Side-chain edits at the interface of a minibinder with a DUF309 protein

The target was a DUF309 domain-containing protein from Chloroflexota, and the site was a largely helical surface addressed by an 82-residue minibinder.

Target sequence: MLTADCKGKPSTLALKGIELFNRQEFFEAHEELEHAWNEEPGPARELYRGILQVAVAYLQVTRQNYNGALKMFLRMRQWLDPLPDKCRGVDVAQLRADALAARAELERLGPERIGEFDRGLFKPLVIGDS

Starting binder sequence: PNFSPRDRRRLRRIRRFLRRRGRGGPGGIRSILAAAADDDAAAAAADDDDDDDDRLFFVILRFQFLRRKYSIEDIIDFLLSQ

Structure prediction before any mutation:
Amino acid sequence: MLTADCKGKPSTLALKGIELFNRQEFFEAHEELEHAWNEEPGPARELYRGILQVAVAYLQVTRQNYNGALKMFLRMRQWLDPLPDKCRGVDVAQLRADALAARAELERLGPERIGEFDRGLFKPLVIGDS
Amino acid sequence: PNFSPRDRRRLRRIRRFLRRRGRGGPGGIRSILAAAADDDAAAAAADDDDDDDDRLFFVILRFQFLRRKYSIEDIIDFLLSQ
């Protein structure tokens, strides 16, 4: 069911959220992706929740909220880990790797150095046609 | 209060969420105020892994976002309105 529902491409709402994500507009991205998540009837809706939770983790880093960011990096895995490496054109394997790298840097810096976080680690989502 | 159109939509989403759960009155609003008072509160509110806990977390994020822009009194007045 999940693998079959991962065929195709993201919904129009999800594409808008992904566009915002790739511009590092994480609050707005989470809003659009939440909308896409709510409107999606199939099990691939959790792709949108996974991306949304990455957006919120990154948002919390930009707000220098160490505990909130770390907790969201931990929560996102339950939705990202079960997904196929590619789902609706989204390179989920790359997203998981990028989020893990961002979490590792957050942990390396710690709460006292969170202001030094390099936002270049907020990599854009990779979407392919096939 | 002069809420932008997008911020009115955010407020309506918070209000709808609260009312669907019977928490649209002053007691429910007081509860979300307490949850939103701490920058870490959104993370604490998501202790369960179900859909409603994630939605509560996102409502708290919206509330925190709006609180940076508008007075708490104006937000509360909107949430209690028809």

On the target, the site combined acidic residues (E28, E31, E34), basic residues (R45, R49, R63, K71, R75) and nonpolar side chains (F27, W37, V56, M72), interspersed with polar groups such as H30, Q53 and Q60. The starting binder met it mainly through helix 4, with further contacts from helices 1 and 3. Every structure here was predicted, and every binding outcome was inferred from those models without any measurement. Each mutant was made from, and compared with, the best design so far, termed the incumbent.

1. The first mutant combined D49N and F65M. Binder loop residue D49 had grazed target Q78 and W79, while F65 in helix 4 rested against target F27. With both edits made, predicted binding was comparable, and the starting design remained the incumbent. N49 formed hydrogen bonds with target R75, Q78 and W79, and M65 kept the F27 contact. The added bonds brought no evident benefit, although opposing effects of the two edits could not be excluded.

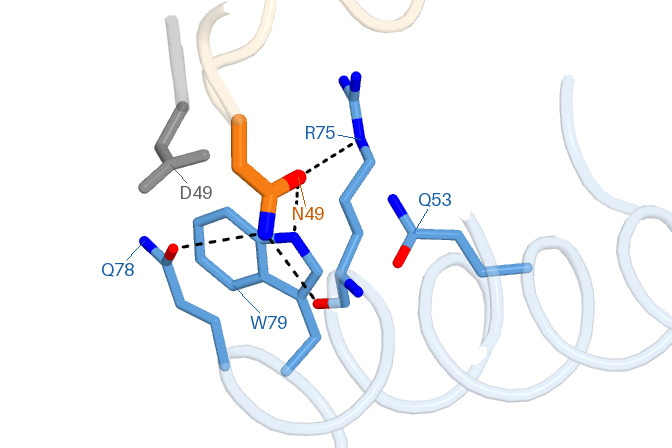
D49N beside target Q53, R75, Q78 and W79, with the old side chain gray, the new one orange and target residues blue. Only one of the repeated predictions is pictured each time, with dashes for its possible hydrogen bonds; the discussion ignores those that don't recur across predictions.

2. D48P replaced a binder loop aspartate that lay at the edge of contact with target R75. Judged against the incumbent, it conferred no appreciable change in predicted binding and was not kept. The proline only brushed target R75 and Q78, suggesting that this side chain contributed little in the starting design.

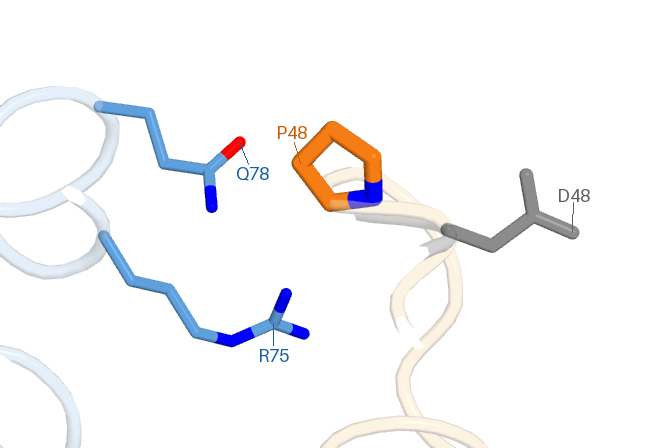
D48P near target R75 and Q78, with the old binder laid onto the new pose.

3. R10H altered binder helix 1, where the arginine lay against target F27 and E31 and formed a salt bridge with the latter. The edit seemed to hurt modelled binding severely and was discarded. Histidine still touched E31 and hydrogen-bonded to it, but lost both the salt bridge and the F27 contact. A shorter, mostly neutral side chain probably could not replace the reach and charge of arginine.

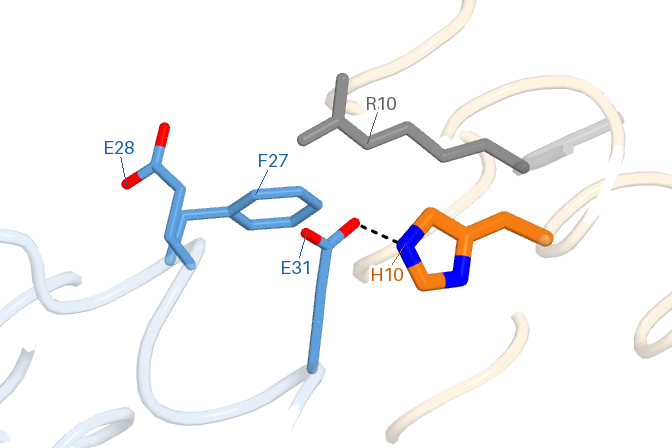
R10H with target F27, E28 and E31.

4. D47N removed the charge from a binder helix 3 residue that had only marginal contact with target R75. With this edit, binding was expected to be much the same, and the incumbent stood. The asparagine made no persistent contact with the target, consistent with a peripheral position whose charge mattered little at this stage.

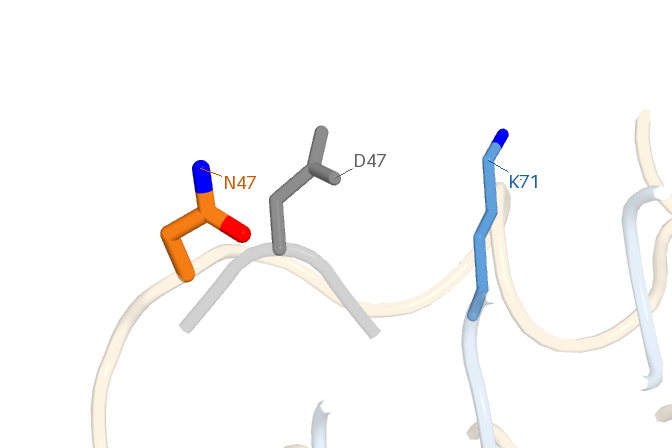
D47N with target K71.

5. D49Y placed an aromatic ring in the binder loop, where the aspartate had lightly touched target Q78 and W79. Relative to the incumbent, it left computed binding essentially unchanged and was not adopted. The tyrosine found no stable partner. Elsewhere, binder F58 and L61 gained contacts with target V56 and L59, respectively, while binder D51 lost its salt bridge to target R45. These shifts may have offset one another.

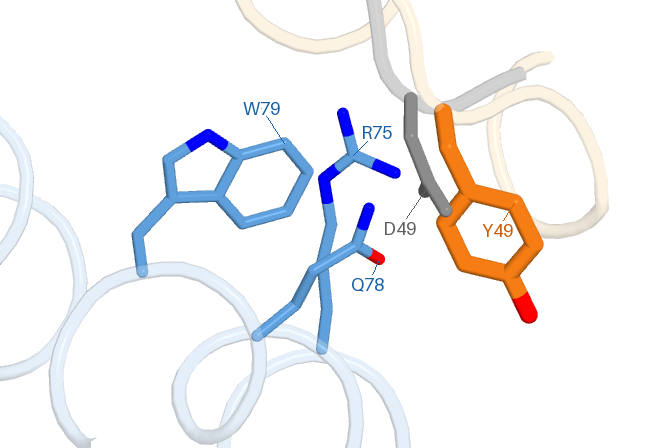
D49Y with target R75, Q78 and W79.

6. R62Y exchanged an arginine in binder helix 4 that formed salt bridges with target E31 and E34. The edit appeared to weaken predicted binding and was rejected. Tyrosine settled against target F27, H30 and E31, but both salt bridges were gone. Beside these glutamates, a positive charge was probably worth more than added aromatic packing.

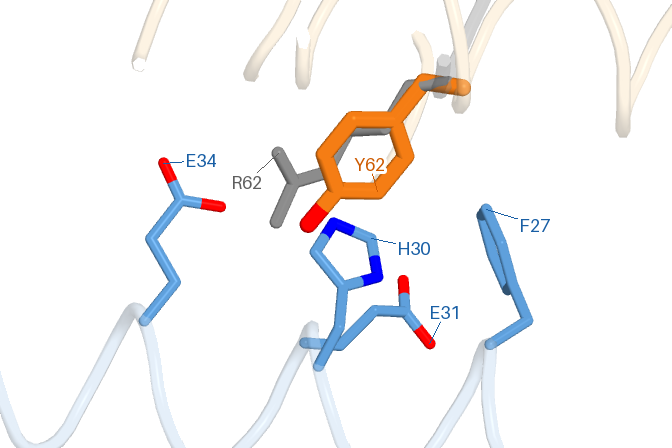
R62Y with target F27, H30, E31 and E34.

7. L61F enlarged a binder helix 4 residue that sat against target V56. With phenylalanine in place, binding was predicted to be poorer, so leucine was retained. The ring kept the V56 contact and also reached target F27, H30 and L59. The broader contact did not itself explain the loss; one possibility was that the rigid ring fitted this space less comfortably than leucine.

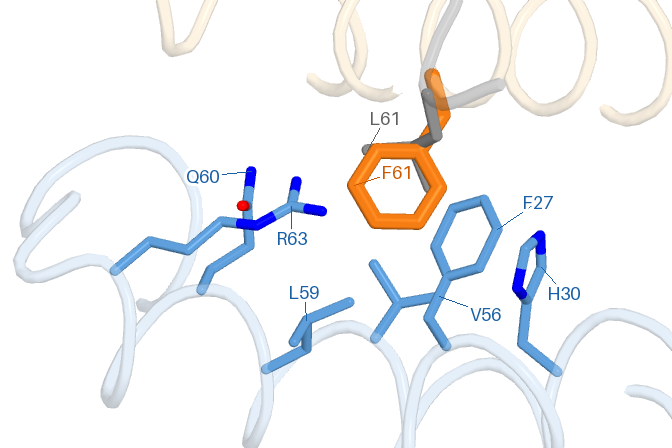
L61F among target F27, H30, V56, L59, Q60 and R63.

8. F57Y added a hydroxyl to a ring in binder helix 4 that rested on target V56 and M72. Judged against the incumbent, it conferred improved binding in the prediction, and this mutant became the new incumbent. Y57 stayed against M72 and formed a hydrogen bond with target Q60. Elsewhere, binder D39 gained packing against target N65, and binder R13 lost its salt bridge to target E34. The gain probably arose because tyrosine engaged a polar neighbour while preserving nonpolar contact.

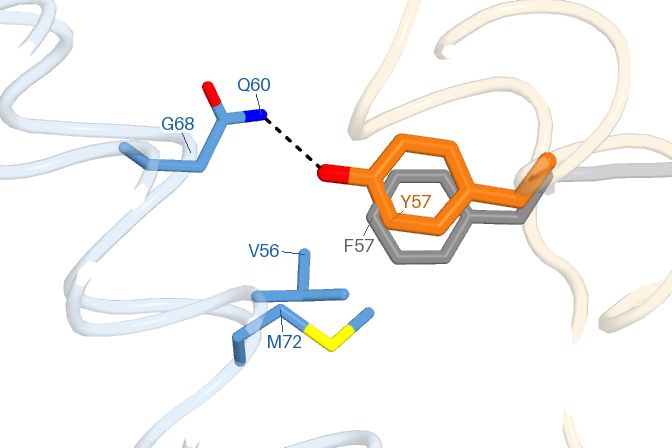
F57Y with target V56, Q60, G68 and M72.

9. D40K and L61H were introduced together. Binder D40, in helix 3, had touched and hydrogen-bonded to target N67, while L61 contacted target V56. The pair seemed to damage predicted binding greatly and was dropped. K40 had no lasting target contact, H61 lay against target F27, H30 and L59 instead of V56, and binder F58 lost contact with target H30. Either the lost hydrogen bond or a polar ring in largely nonpolar surroundings could have been responsible.

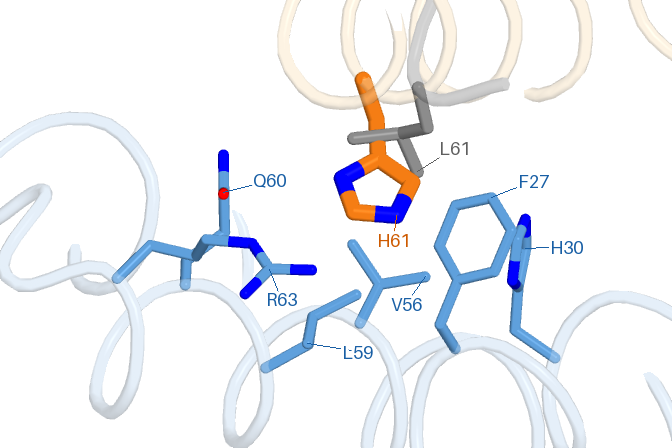
L61H among target F27, H30, V56, L59, Q60 and R63.

10. L61Q changed only the binder leucine that contacted target V56. With this edit made, binding was expected to be far poorer, and the incumbent was kept. The mutant could not be placed reliably on the target, so no new contacts could be assigned. Taken with the phenylalanine and histidine mutants, the result suggested a preference for a nonpolar side chain of moderate size.

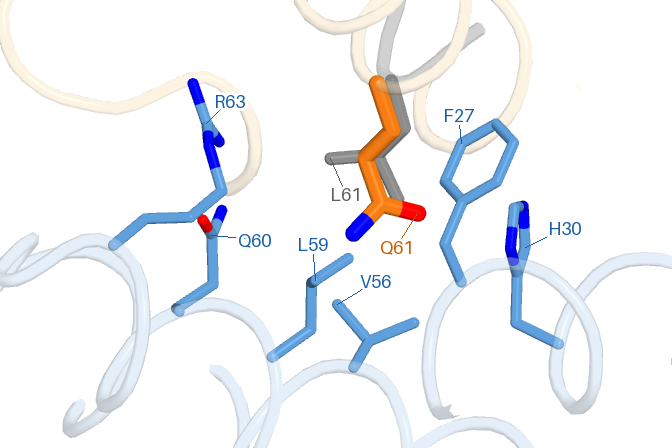
L61Q laid onto the earlier design's pose, with target F27, H30, V56, L59, Q60 and R63.

11. D53G and F58S both shortened side chains in binder helix 4. D53 had no consistent target contact, whereas F58 lay against target H30, E34 and L52. Compared with the incumbent, the pair conferred stronger predicted binding, and both edits were carried forward. G53 only skimmed target R75, as S58 did H30 and E34, so the contacts offered no clear explanation. Removing a bulky ring beside polar residues, or a charge from a very acidic stretch of the binder, might have helped, but neither edit was tested alone.

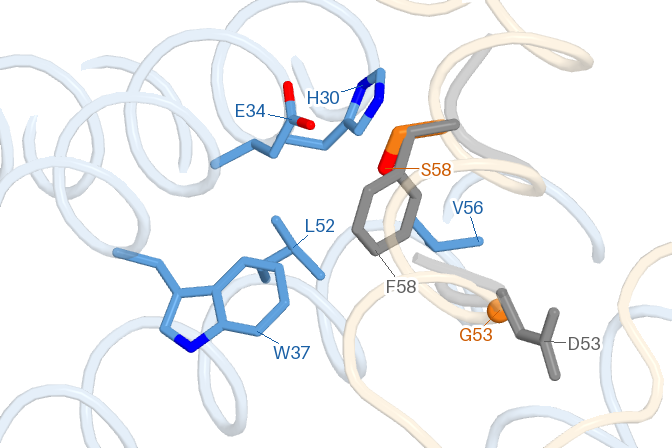
F58S and D53G with target H30, E34, W37, L52 and V56.

12. R10I was paired with S58L. Binder R10 had packed against target F27 and E31, forming a salt bridge with E31, and S58 had lightly touched target H30 and E34. Together the edits appeared to impair computed binding, and neither was kept. I10 preserved the packing without the salt bridge, and L58 met target E34 and L52. Binder R6 gained a salt bridge to target E28, but helix 3 lost contacts with target N65, K71 and R75. Loss of the R10 charge was a plausible cause, in keeping with R10H, although renewed bulk at position 58 may have contributed.

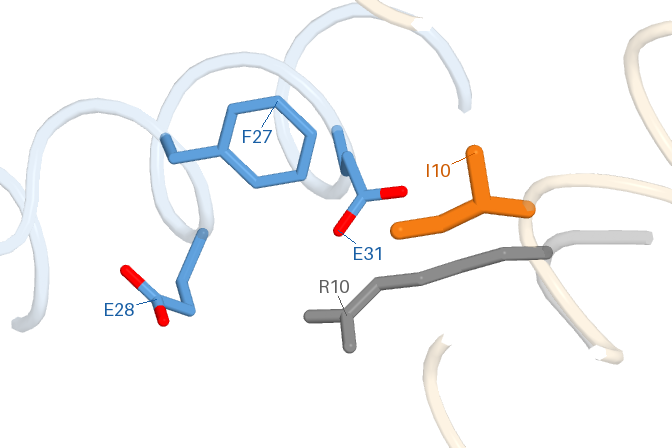
R10I with target F27, E28 and E31.

13. D54M and F65L altered binder helix 4. D54 had formed salt bridges with target R49 and R75 and a hydrogen bond with Q53, while F65 leaned on target F27. With both substitutions, modelled binding was comparable, and the incumbent stayed. M54 traded the polar interactions for packing against target W37, L52, Q53 and M72. L65 still met F27, and binder R10 gained a salt bridge to target E28. Nonpolar contact may have compensated for the lost charge pairing.

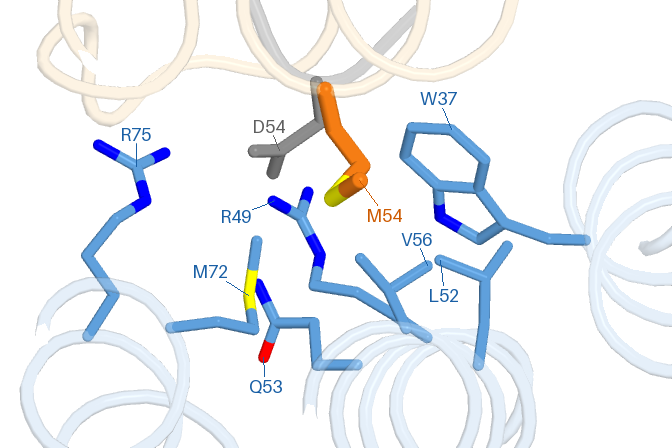
D54M among target W37, R49, L52, Q53, V56, M72 and R75.

14. F65E put an acid in place of the binder ring that rested on target F27. Against the incumbent, it conferred diminished binding in the model and was set aside. E65 still touched F27 and formed a salt bridge with target R63, but binder D39 lost its own bridge to that arginine. Backbone hydrogen bonds from binder A43 and D47 to target K71 and R75 also disappeared. The glutamate may have competed with D39 while giving F27 a less suitable, polar neighbour.

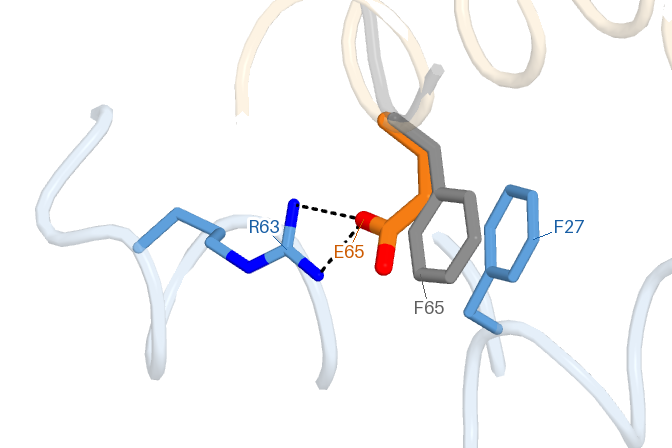
F65E with target F27 and R63.

15. D48L and D50A removed two charges from the binder loop. In the incumbent, D48 made a backbone hydrogen bond to target R75, and D50 grazed target R49. The combination seemed to hurt predicted binding severely and was discarded. No dependable binding pose emerged. Since D48P had been tolerated earlier, the cause might have been the loss of D50, leucine itself, or a combined change in loop shape and charge near the target arginines.

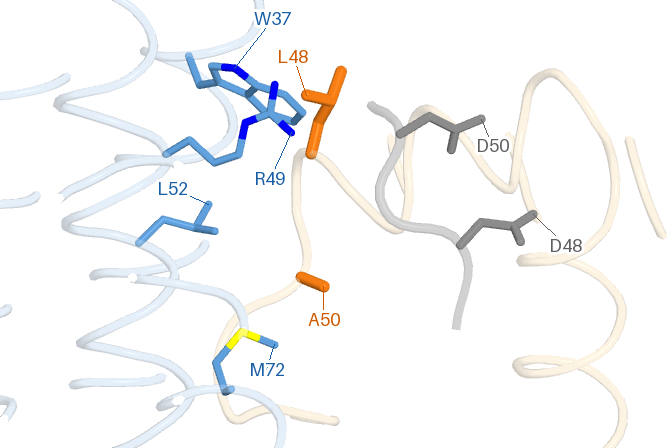
D48L and D50A laid onto the earlier design's pose, with target W37, R49, L52 and M72.

16. A46L lengthened a binder helix 3 residue that had engaged target R75 through a backbone hydrogen bond. With this edit made, binding was predicted to be better, and the mutant became the incumbent. Leucine preserved that bond and packed against target K71, M72 and R75, although binder D47 lost its backbone bond to R75. The larger side chain probably covered nonpolar surface formed by the methionine and the aliphatic stems of the two basic residues.

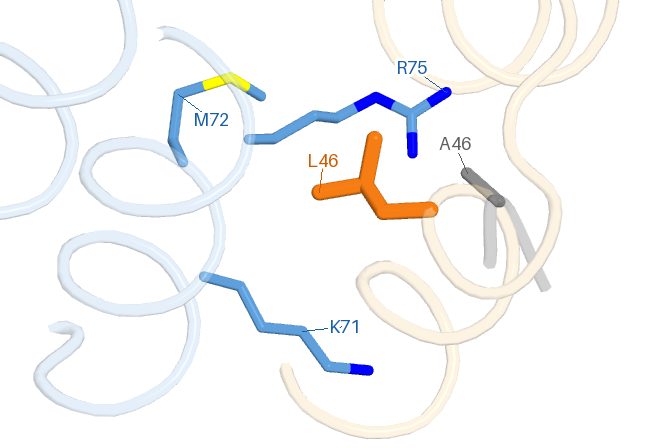
A46L with target K71, M72 and R75.

17. F65Y added a hydroxyl to the binder ring contacting target F27. Judged against the incumbent, it conferred no clear change in expected binding and was not retained. Y65 remained on F27 without gaining a hydrogen bond to the target. Binder R6 acquired a salt bridge to target E31, while binder S58 and L61 lost packing against target E34 and H30, respectively. The hydroxyl apparently had little to add here.

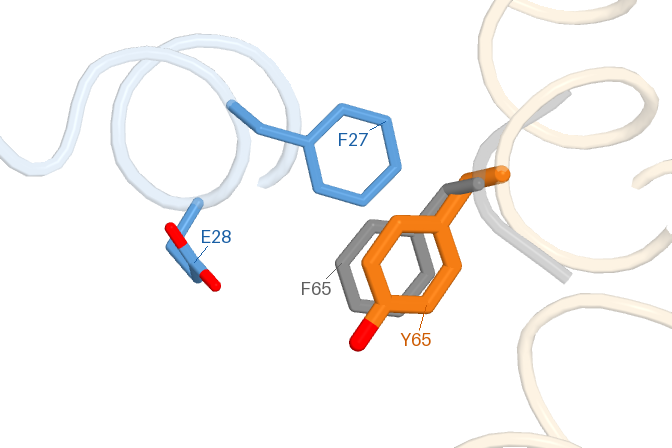
F65Y with target F27 and E28.

The best design overall was mutant 16, which carried A46L, D53G, F57Y and F58S. Its predicted binding was far better than that of the starting design, and its interface was modelled with confidence.

Final binder sequence: PNFSPRDRRRLRRIRRFLRRRGRGGPGGIRSILAAAADDDAAAAALDDDDDDGDRLYSVILRFQFLRRKYSIEDIIDFLLSQ

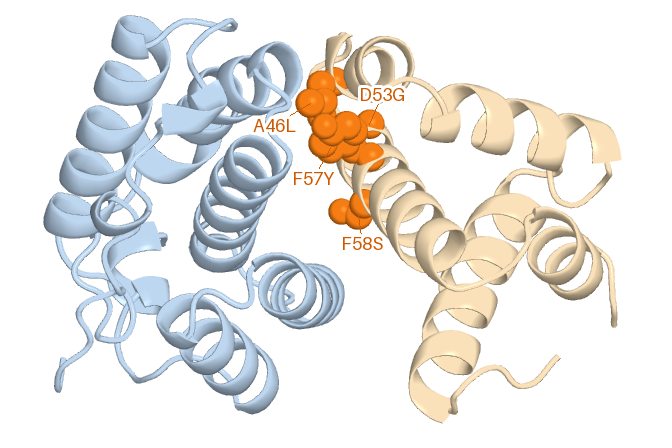
The final complex, with the target pale blue, the binder pale orange and side chains that differ from the start shown as orange spheres.

Overall, the predictions favored a binder that complemented both charged regions of the target. Arginines at binder positions 10 and 62 paired with target E31 and, for R62, also E34. Binder D49, D51 and D54 met the basic region formed by target R45, R49 and R75, although D49 was replaceable and methionine was tolerated at position 54 alongside F65L.

For packing, the models favored leucine at binder position 61 against target V56, leucine at 46 against target K71, M72 and R75, and tyrosine at 57, bridging target M72 and Q60. Serine at binder position 58, hydrogen-bonded to target H30 in the final model, was supported only in combination with glycine at 53. Position 65 accepted several largely nonpolar side chains against target F27. The predictions argued against removing either arginine, placing an aromatic or polar residue at 61, introducing an acid at 65, or making loop positions 48 and 50 nonpolar together. Additional contacts alone were an unreliable guide to better predicted binding.